# Editing an antibody Fv against an ESAT-6-like protein

The target is an ESAT-6-like protein from Bacillota, possibly a single domain of it.

Target sequence: MAYFQVTSSDLRSKAGRLSDLNSQFKARASQLGEQETSLCSMWEGQAKDAFHQAFLRDRQQMDAFILLIERYIQALLEIANRYEQAENRNREIAAARKY

Its site is a helical surface mixing charged, polar and hydrophobic side chains. The binder is an antibody Fv.

Starting design: VH: QVQLQQSGPRLVRPSQTLSLTCAISGDSITPAPIAWSWIRQSPSRGLEWLGRTLYKGRWNNDYAVSVKSRITVNPDTSRNQFTLQLNSVTPEDTALYYCARSNMLKLAIDIWGQGTLVTVSS VL: QSALTQPASVSGSPGQSITISCTGTSSEVGILGTVSWYQQHPDKAPKVLLYEDSKRPSGVSSRFSGSKSGNTASLTISGLQAEDQADYHCSSLTSNLIEVFGGGTKLTVL

Structure prediction before any mutation:
């Protein structure tokens, strides 16, 4: 036994942790949106309008980041599937011994 | 070749629960990034995504806001199928219901069931 | 209630090229968003035409192409044929992991 190998279980565990973190970020982004709405209801004018537009741009960036991280999570899960399939084939080959 | 075959009642009375089943053939129910989804279609609202289930260490569900309080999507790995349950239906839930296989990495719905027209009426 | 905006109908003659638009937010359609397109003939389930804005699955004709500019994705059908008469839907994912469809576009081949 010479080398550490990444297992499908390890990849799924890391994907799960990333999924939890991304969910927490989504919740925080939503909370920021609620607070920004409340703040903007408290005043009027061009300064408020400028602040709101800057926040909308920042919120769009947060939304894009959430989706990017989701794509990374799905890529990790696809890699985990491939590792699991390869390990199953290797077990079947070793068990069969009739090639 | 993977195929999806739908079954379930075509007439449901208001306030009852709509239940549909989607059987998967040609493959097993596959974990993420493959997801198992329900979509419906009506003349007034077009195609409307309802929800999905996918396995990423545990079964994870996402639902459309419009139905979130009433919907459940359940996998059944032992029968190689997944189900839709929609509680407290009204005539606005009358639609053609599709089950589907989605790829969450490609963001594509690559396999659709044949569709089940469900009418909600007295 | 569609989150993505499509024209209700378009038409063209055989041999022409037509384009169907799909407009949404920057996270749905813009640089970091991805759009898929579906063709639906009468009384049939939709089938995927394009994913990741412009990628064709195996078996989809190269007459179907996709592009994106700003927050608008476009499906272009070249060499229009009678069998292209169908409904066309765009779709994307919101940051809440909710999938959304356009209202659909009815293509009539004259």
């Amino acid at each position: 036994m010479a080398y550490f190998q990444v297992t499908s279980s390890d990849l799924r565990s890391k994907a799960g942790r990333l999924s939890d973190l991304n969910s927490q970020f989504k919740a925080r982004a939503s909370q920021l949106g609620e607070q920004e709405t409340s703040l903007c209801s408290m005043w009027e004018g061009q300064a408020k309008d400028a602040f709101h537009q800057a926040f909308l741009r920042d919120r769009q960036q947060m939304d894009a980041f959430i989706l990017l991280i989701e794509r990374y999570i799905q890529a990790l899960l696809e890699i985990a599937n491939r590792y699991e399939q390869a390990e199953n084939r290797n077990r079947e080959i070793a068990a069969a011994r009739k090639y | 070749q993977v195929q999806l075959q739908q079954s379930g009642p075509r007439l449901v009375r208001p306030s009852q629960t709509l239940s549909l089943t989607c059987a998967i053939s040609g493959d097993s129910i596959t974990p993420a990034p493959i997801a198992w989804s329900w979509i419906r279609q009506s003349p007034s609202r077009g195609l409307e995504w309802l929800g999905r289930t996918l396995y990423k260490g545990r079964w994870n569900n996402d639902y459309a806001v419009s139905v979130k309080s009433r919907i459940t999507v359940n996998p059944d790995t032992s029968r190689n199928q997944f189900t839709l349950q929609l509680n407290s239906v009204t005539p606005e839930d009358t639609a053609l219901y599709y089950c589907a296989r989605s790829n969450m990495l490609k963001l594509a719905i690559d396999i659709w069931g044949q569709g089940t027209l469900v009418t909600v009426s007295s | 209630q569609s989150a993505l905006t499509q024209p209700a109908s378009v038409s063209g003659s055989p041999g022409q090229s037509i384009t169907i638009s799909c407009t949404g937010t920057s996270s749905e359609v813009g640089i970091l968003g991805t759009v898929s397109w579906y063709q639906q003939h009468p009384d049939k389930a939709p089938k995927v035409l394009l994913y990741e804005d412009s990628k064709r699955p195996s078996g989809v004709s190269s007459r179907f192409s996709g592009s994106k500019s700003g927050n608008t994705a476009s499906l272009t059908i070249s060499g229009l044929q009678a069998e292209d008469q169908a409904d066309y839907h765009c779709s994307s994912l919101t940051s809440n992991l909710i999938e959304v469809f356009g209202g659909g576009t009815k293509l009539t081949v004259l």

The site draws on two stretches of the target, R12 to K26 and Q60 to N81. Binder residues are labelled VH or VL, and numbering runs sequentially along each chain rather than by an antibody scheme. All structures, and all verdicts on whether an edit raises, lowers or preserves binding, are computed rather than measured. Each mutant is built on and compared with the baseline, the best design so far.

## VH P33I

Against the target, the VH P33I mutant is predicted to perform far worse than the baseline. This CDR-H1 proline rests against target Q74, L77 and E78, whereas the isoleucine mutant cannot be placed reliably. Isoleucine is also nonpolar, so the loss may reflect proline's ring shape or its restraint on the backbone.

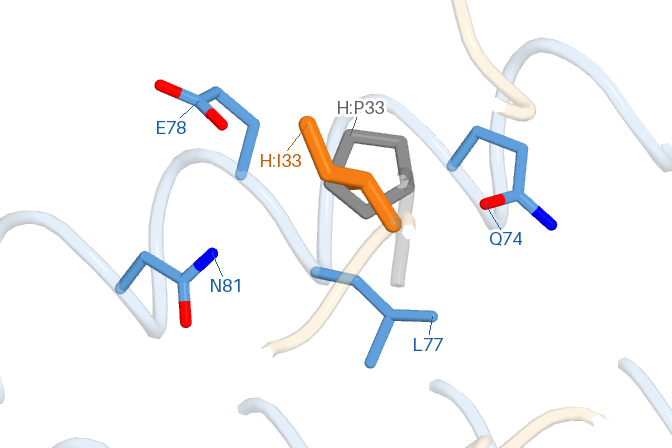
VH P33I beside target Q74, L77, E78 and N81, with the old side chain gray, the new one orange and target residues blue. Only one of the repeated predictions is pictured each time, with dashes for its possible hydrogen bonds; the text counts only contacts that most of the models share.

## VH P31Q

For the binder carrying VH P31Q, modelled association is disfavored relative to the baseline. The proline, also in CDR-H1, only grazes target R12 and N81. Glutamine may be too long for this spot, but the mutant gives no dependable structure to check.

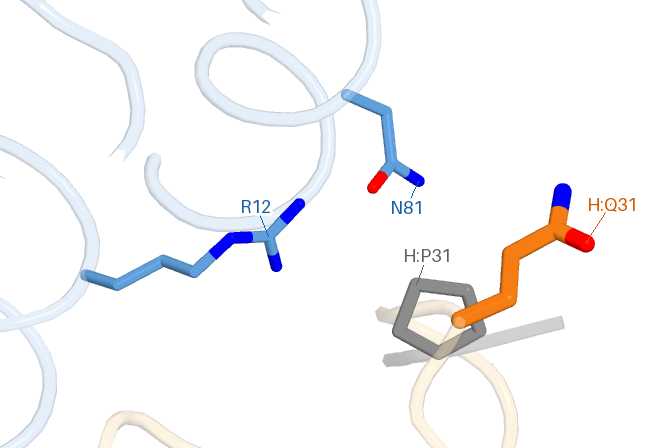
VH P31Q with target R12 and N81.

## VL S95K

The binder is changed by VL S95K, and predicted binding is impaired. The CDR-L3 serine hydrogen-bonds to target D63 and fits against both D63 and L67. The mutant's geometry is uncertain. Lysine could in principle pair with aspartate, but a small hydroxyl probably suits this close approach better.

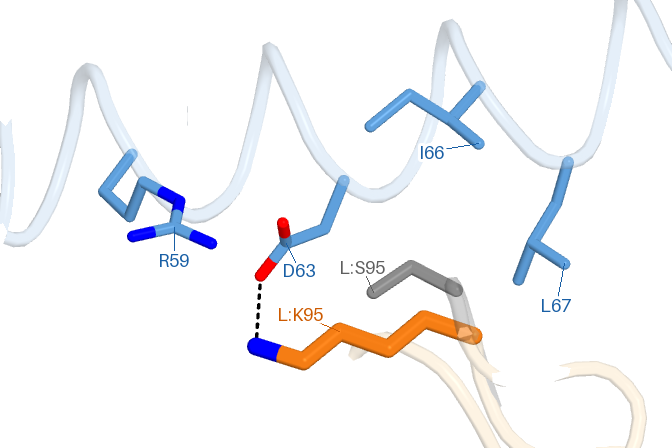
VL S95K with target R59, D63, I66 and L67.

## VL L97K

Due to VL L97K, the computed interaction is severely undermined. The CDR-L3 leucine lies against target E70, and no reliable arrangement emerges with lysine. Glutamate has a hydrocarbon stem as well as a charged tip, so nonpolar packing may be worth more here than an opposite charge.

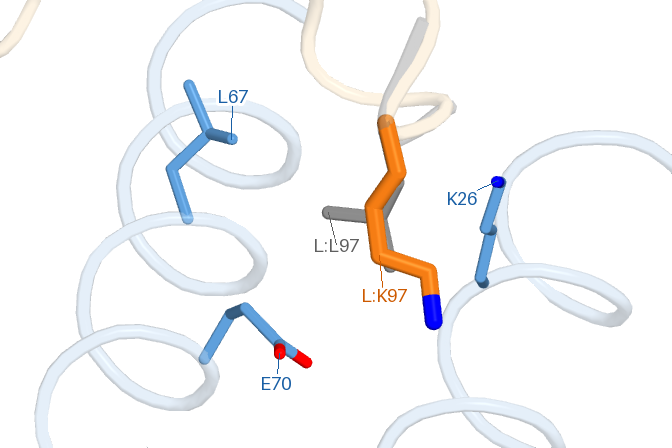
VL L97K with target K26, L67 and E70.

## VL L93Q

With VL L93Q applied, binding is expected to be reduced. This CDR-L3 leucine meets target L67 in a hydrophobic pairing. A polar amide plausibly suits these surroundings less well, although its position cannot be established. The starting design remains the baseline.

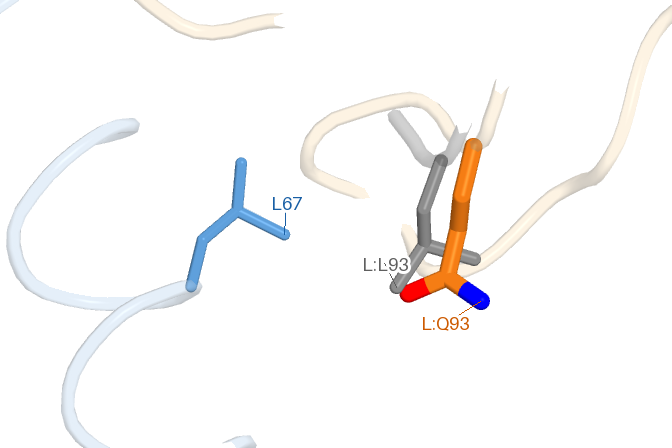
VL L93Q with target L67.

## VH L54Q

The VH L54Q mutant is predicted to perform better than the baseline. In CDR-H2, leucine hardly reaches target Q74, whereas glutamine hydrogen-bonds to it. VH Y55 also settles against target R12, while VH P33 loses its packing with target Q74 and L77. Giving the target's amide a polar partner probably outweighs those losses. The edit is carried forward.

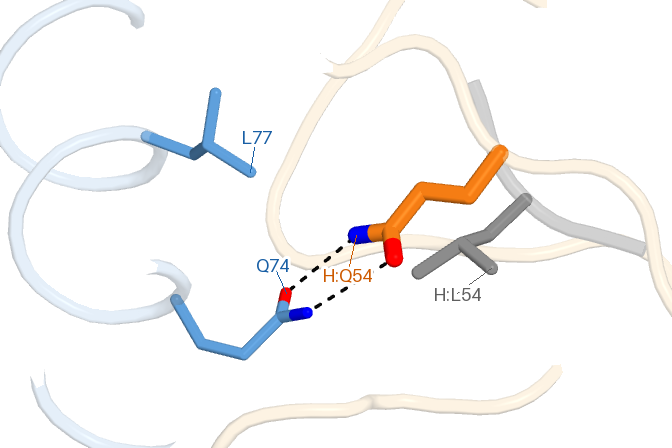
VH L54Q with target Q74 and L77.

## VH P31S

For the binder carrying VH P31S, modelled association is favored over the baseline. Serine, like proline, only brushes target N81. The gains are nearby: VH T30 forms a backbone hydrogen bond to target R12, and VH P33 regains target Q74. A small, less constrained residue may let CDR-H1 seat its neighbors better. The edit joins the baseline.

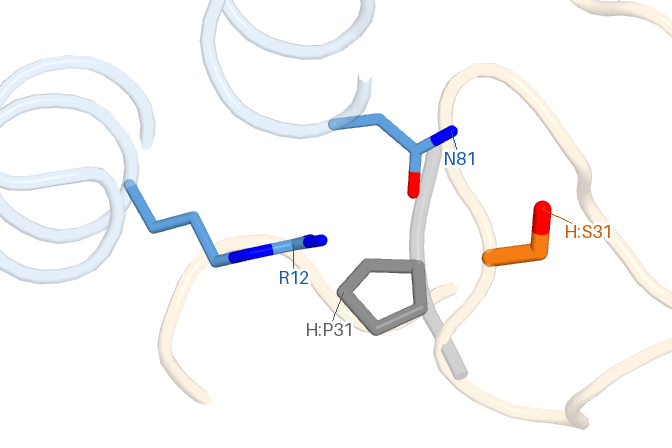
VH P31S with target R12 and N81.

## VH T30E

The binder is changed by VH T30E, with no net effect on predicted binding. The backbone hydrogen bond to target R12 disappears, and glutamate finds no lasting partner. That bond alone therefore seems to contribute little. Threonine stays.

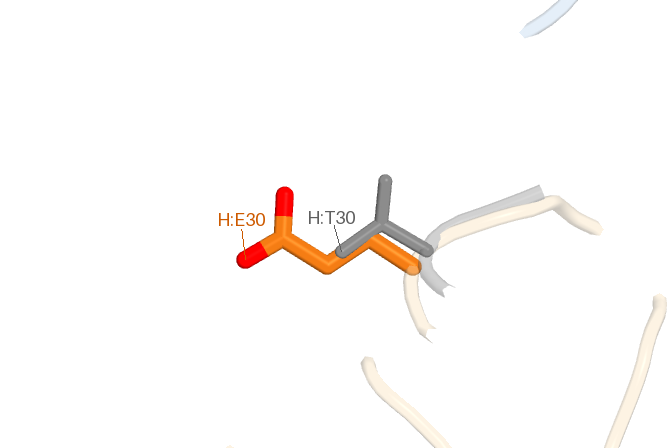
VH T30E, with no target residue near enough to draw.

## VH R58K

After VH R58K, the computed interaction is essentially undisturbed. Lysine keeps the positive charge of this CDR-H2 arginine and its salt bridge to target D20. Elsewhere, VL L93 loses its packing with target L67 at no evident cost, so that contact alone may not explain the VL L93Q result. The baseline is unchanged.

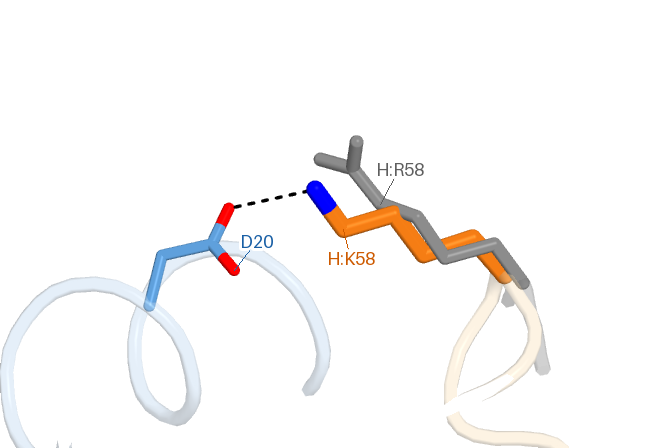
VH R58K with target D20.

## VH G57S

With VH G57S applied, binding is expected to be enhanced. Glycine skims target R12, and serine extends this light contact to target S13 and G16. VH Y55 and VH K56 gain backbone hydrogen bonds to target R12, while VH K56 loses a backbone-to-backbone bond with target G16. Serine may favor a CDR-H2 conformation that engages the arginine better. The edit is kept.

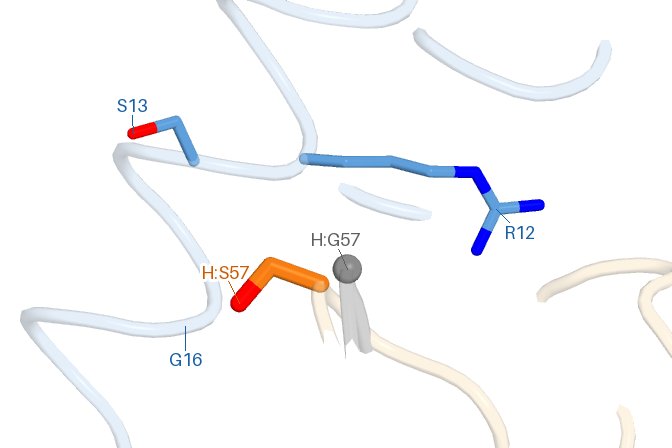
VH G57S with target R12, S13 and G16.

## VH R58S

The VH R58S mutant is predicted to perform on par with the baseline. Serine gives up the salt bridge to target D20 and makes no persistent contact in its place. The bridge appears dispensable, perhaps because water solvates the separated charges about as well. Arginine stays.

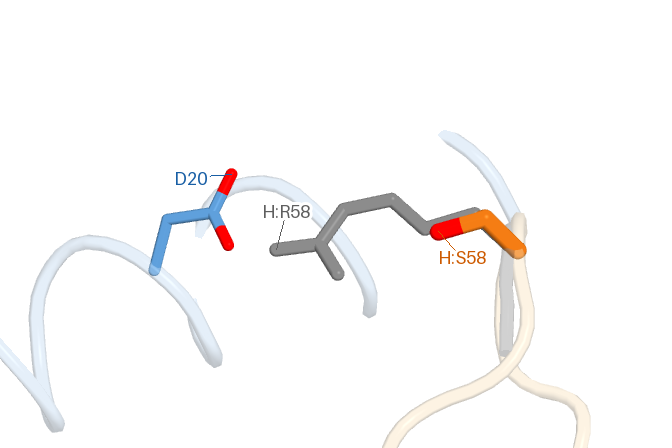
VH R58S with target D20.

## VH T30E again

For VH T30E, now on a baseline containing VH G57S, modelled association is on par with that baseline. This time glutamate preserves the backbone hydrogen bond to target R12, which needs no particular side chain. It adds no salt bridge, and the edit is not adopted.

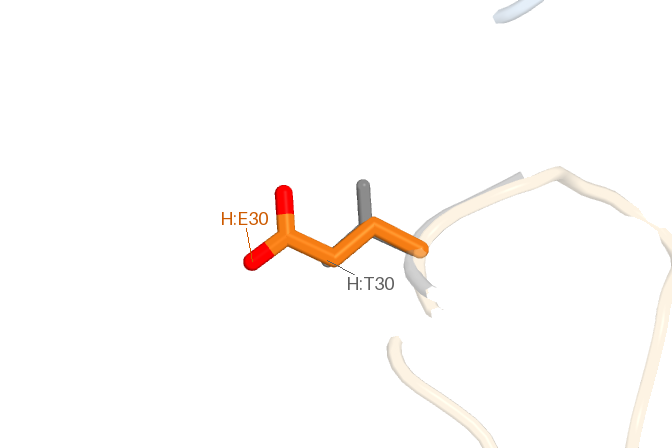
VH T30E, with no target residue close enough to show.

## VH M104Q

The binder is changed by VH M104Q, and predicted binding stays about level. Glutamine lies against target Q74 as the CDR-H3 methionine does, suggesting that similar reach is enough. The salt bridge from VH K56 to target E70 is lost without an apparent penalty. Methionine is retained.

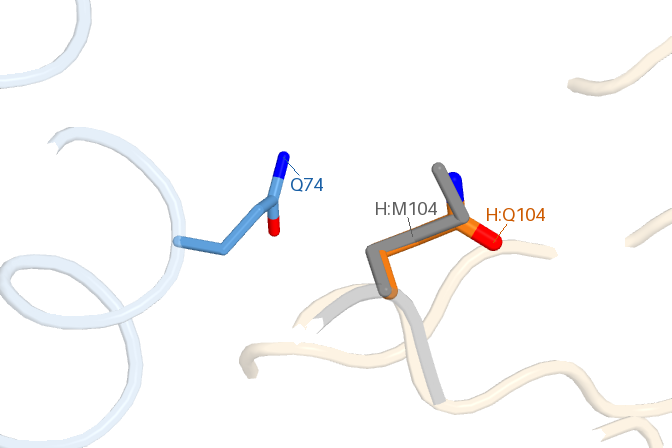
VH M104Q with target Q74.

## VH K56S

Due to VH K56S, the computed interaction is undermined. Lysine hydrogen-bonds to target S19, forms a salt bridge with target E70 and lies along target S19, I73 and L77. Serine keeps only the contact with target L77 and the backbone bond to target R12.

VL L97 also loses target I66, and new packing by VH A32 on target N81 and VH S57 on target R12 does not compensate. Since VH M104Q sheds the salt bridge harmlessly, lysine's value probably lies in its combined contacts.

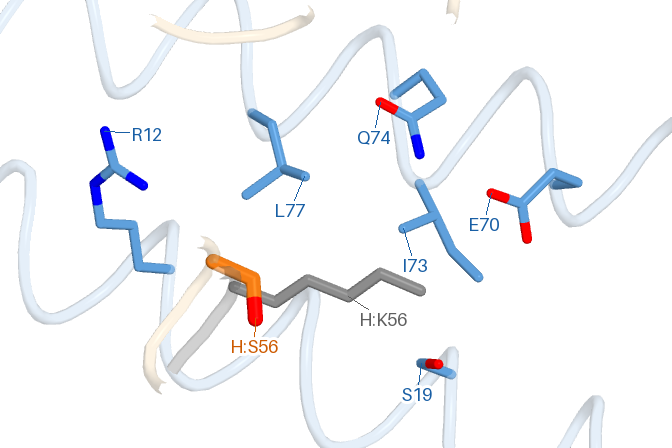
VH K56S with target R12, S19, E70, I73, Q74 and L77.

## VH P33Q

With VH P33Q applied, binding is expected to be greatly reduced. Glutamine keeps contact with target E78 and adds a hydrogen bond to it, but loses target Q74. Next door, VH A32 trades its backbone hydrogen bond to target N81 for simple packing. The new bond apparently cannot repay a disturbed loop fit.

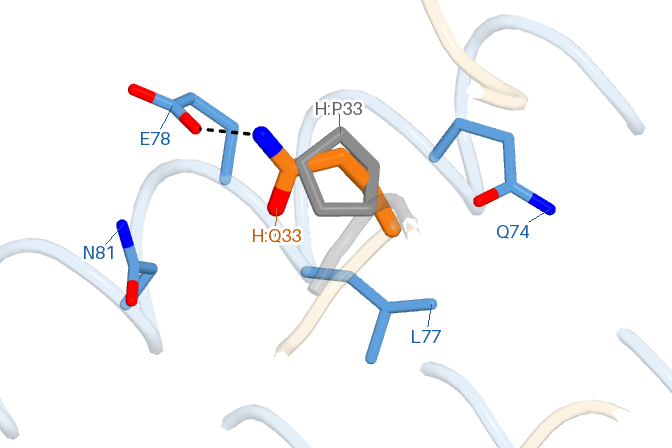
VH P33Q with target Q74, L77, E78 and N81.

## VH N60S

The VH N60S mutant is predicted to perform about as well as the baseline. The CDR-H2 asparagine makes only glancing contact with target S19, and the shorter serine makes no steady contact. The salt bridge from VH K56 to target E70 again lapses without evident cost. Asparagine stays.

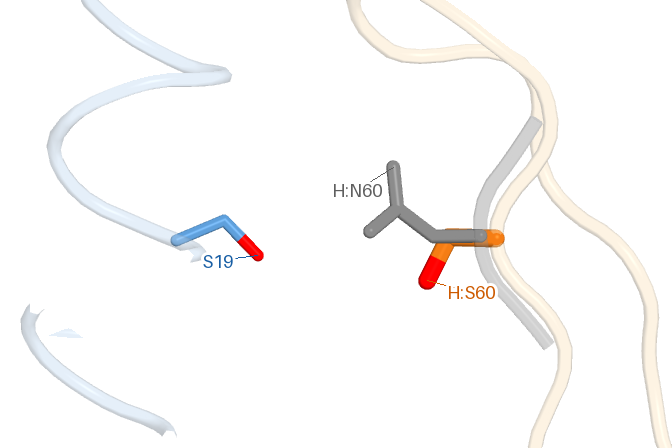
VH N60S with target S19.

## VL N96F

For the binder carrying VL N96F, modelled association is on par with the baseline. Both residues hydrogen-bond to target K26 through the CDR-L3 backbone, which likely explains why such different side chains serve equally. The aromatic ring adds no packing, and the edit is not kept.

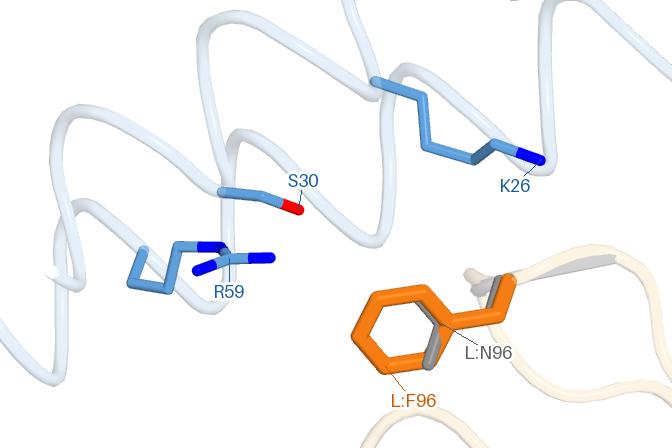
VL N96F with target K26, S30 and R59.

## VH P33Y

The binder is changed by VH P33Y, and the predicted result is impaired binding. Tyrosine leans on target L77 and E78, where proline meets target Q74 and E78. As with glutamine, VH A32 packs against target N81 but loses its backbone bond there. The broad ring may recover some packing, yet seems unable to hold the loop as proline does.

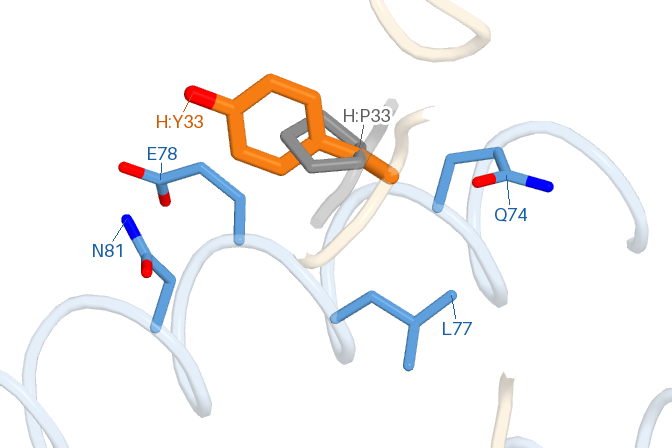
VH P33Y with target Q74, L77, E78 and N81.

## The final design

The best design overall carries VH P31S/L54Q/G57S, with VL unchanged. It is predicted to bind far better than the start, and its interface is modelled with confidence.

Final sequence: VH: QVQLQQSGPRLVRPSQTLSLTCAISGDSITSAPIAWSWIRQSPSRGLEWLGRTQYKSRWNNDYAVSVKSRITVNPDTSRNQFTLQLNSVTPEDTALYYCARSNMLKLAIDIWGQGTLVTVSS VL: QSALTQPASVSGSPGQSITISCTGTSSEVGILGTVSWYQQHPDKAPKVLLYEDSKRPSGVSSRFSGSKSGNTASLTISGLQAEDQADYHCSSLTSNLIEVFGGGTKLTVL

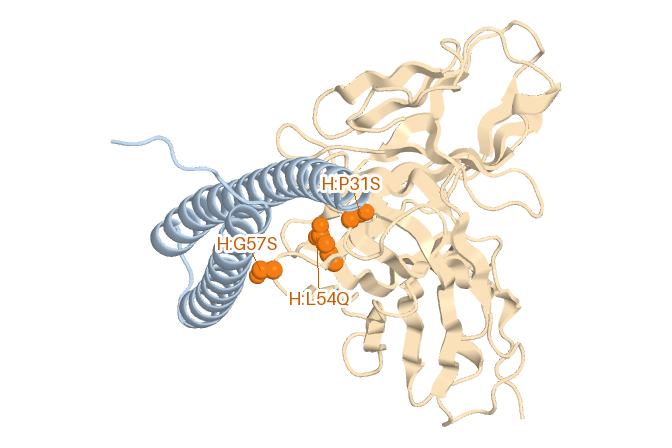
The final complex, with the target pale blue, the binder pale orange and side chains that differ from the start as orange spheres.

## What this target wants from a binder

Around target Q74, L77, E78 and N81, the predictions favor proline at VH 33, a small serine at VH 31 and a hydrogen-bonding glutamine at VH 54. They favor a long lysine at VH 56, spanning both stretches of the site, and serine at VH 57, with the neighboring backbone bonded to target R12. In VL, they favor serine at 95 against target D63, and leucines at 93 and 97 against target I66, L67 and E70.

VH 30, 58, 60 and 104 and VL 96 tolerate the replacements tried. VH A32, Y55 and L105 and VL S26 and L32 also contact the target, but their preferences are untested.

The predictions argue against replacing VH P33, shortening VH K56 to serine, placing glutamine at VH 31 or VL 93, and putting lysine at VL 95 or 97, even with acidic target residues close by.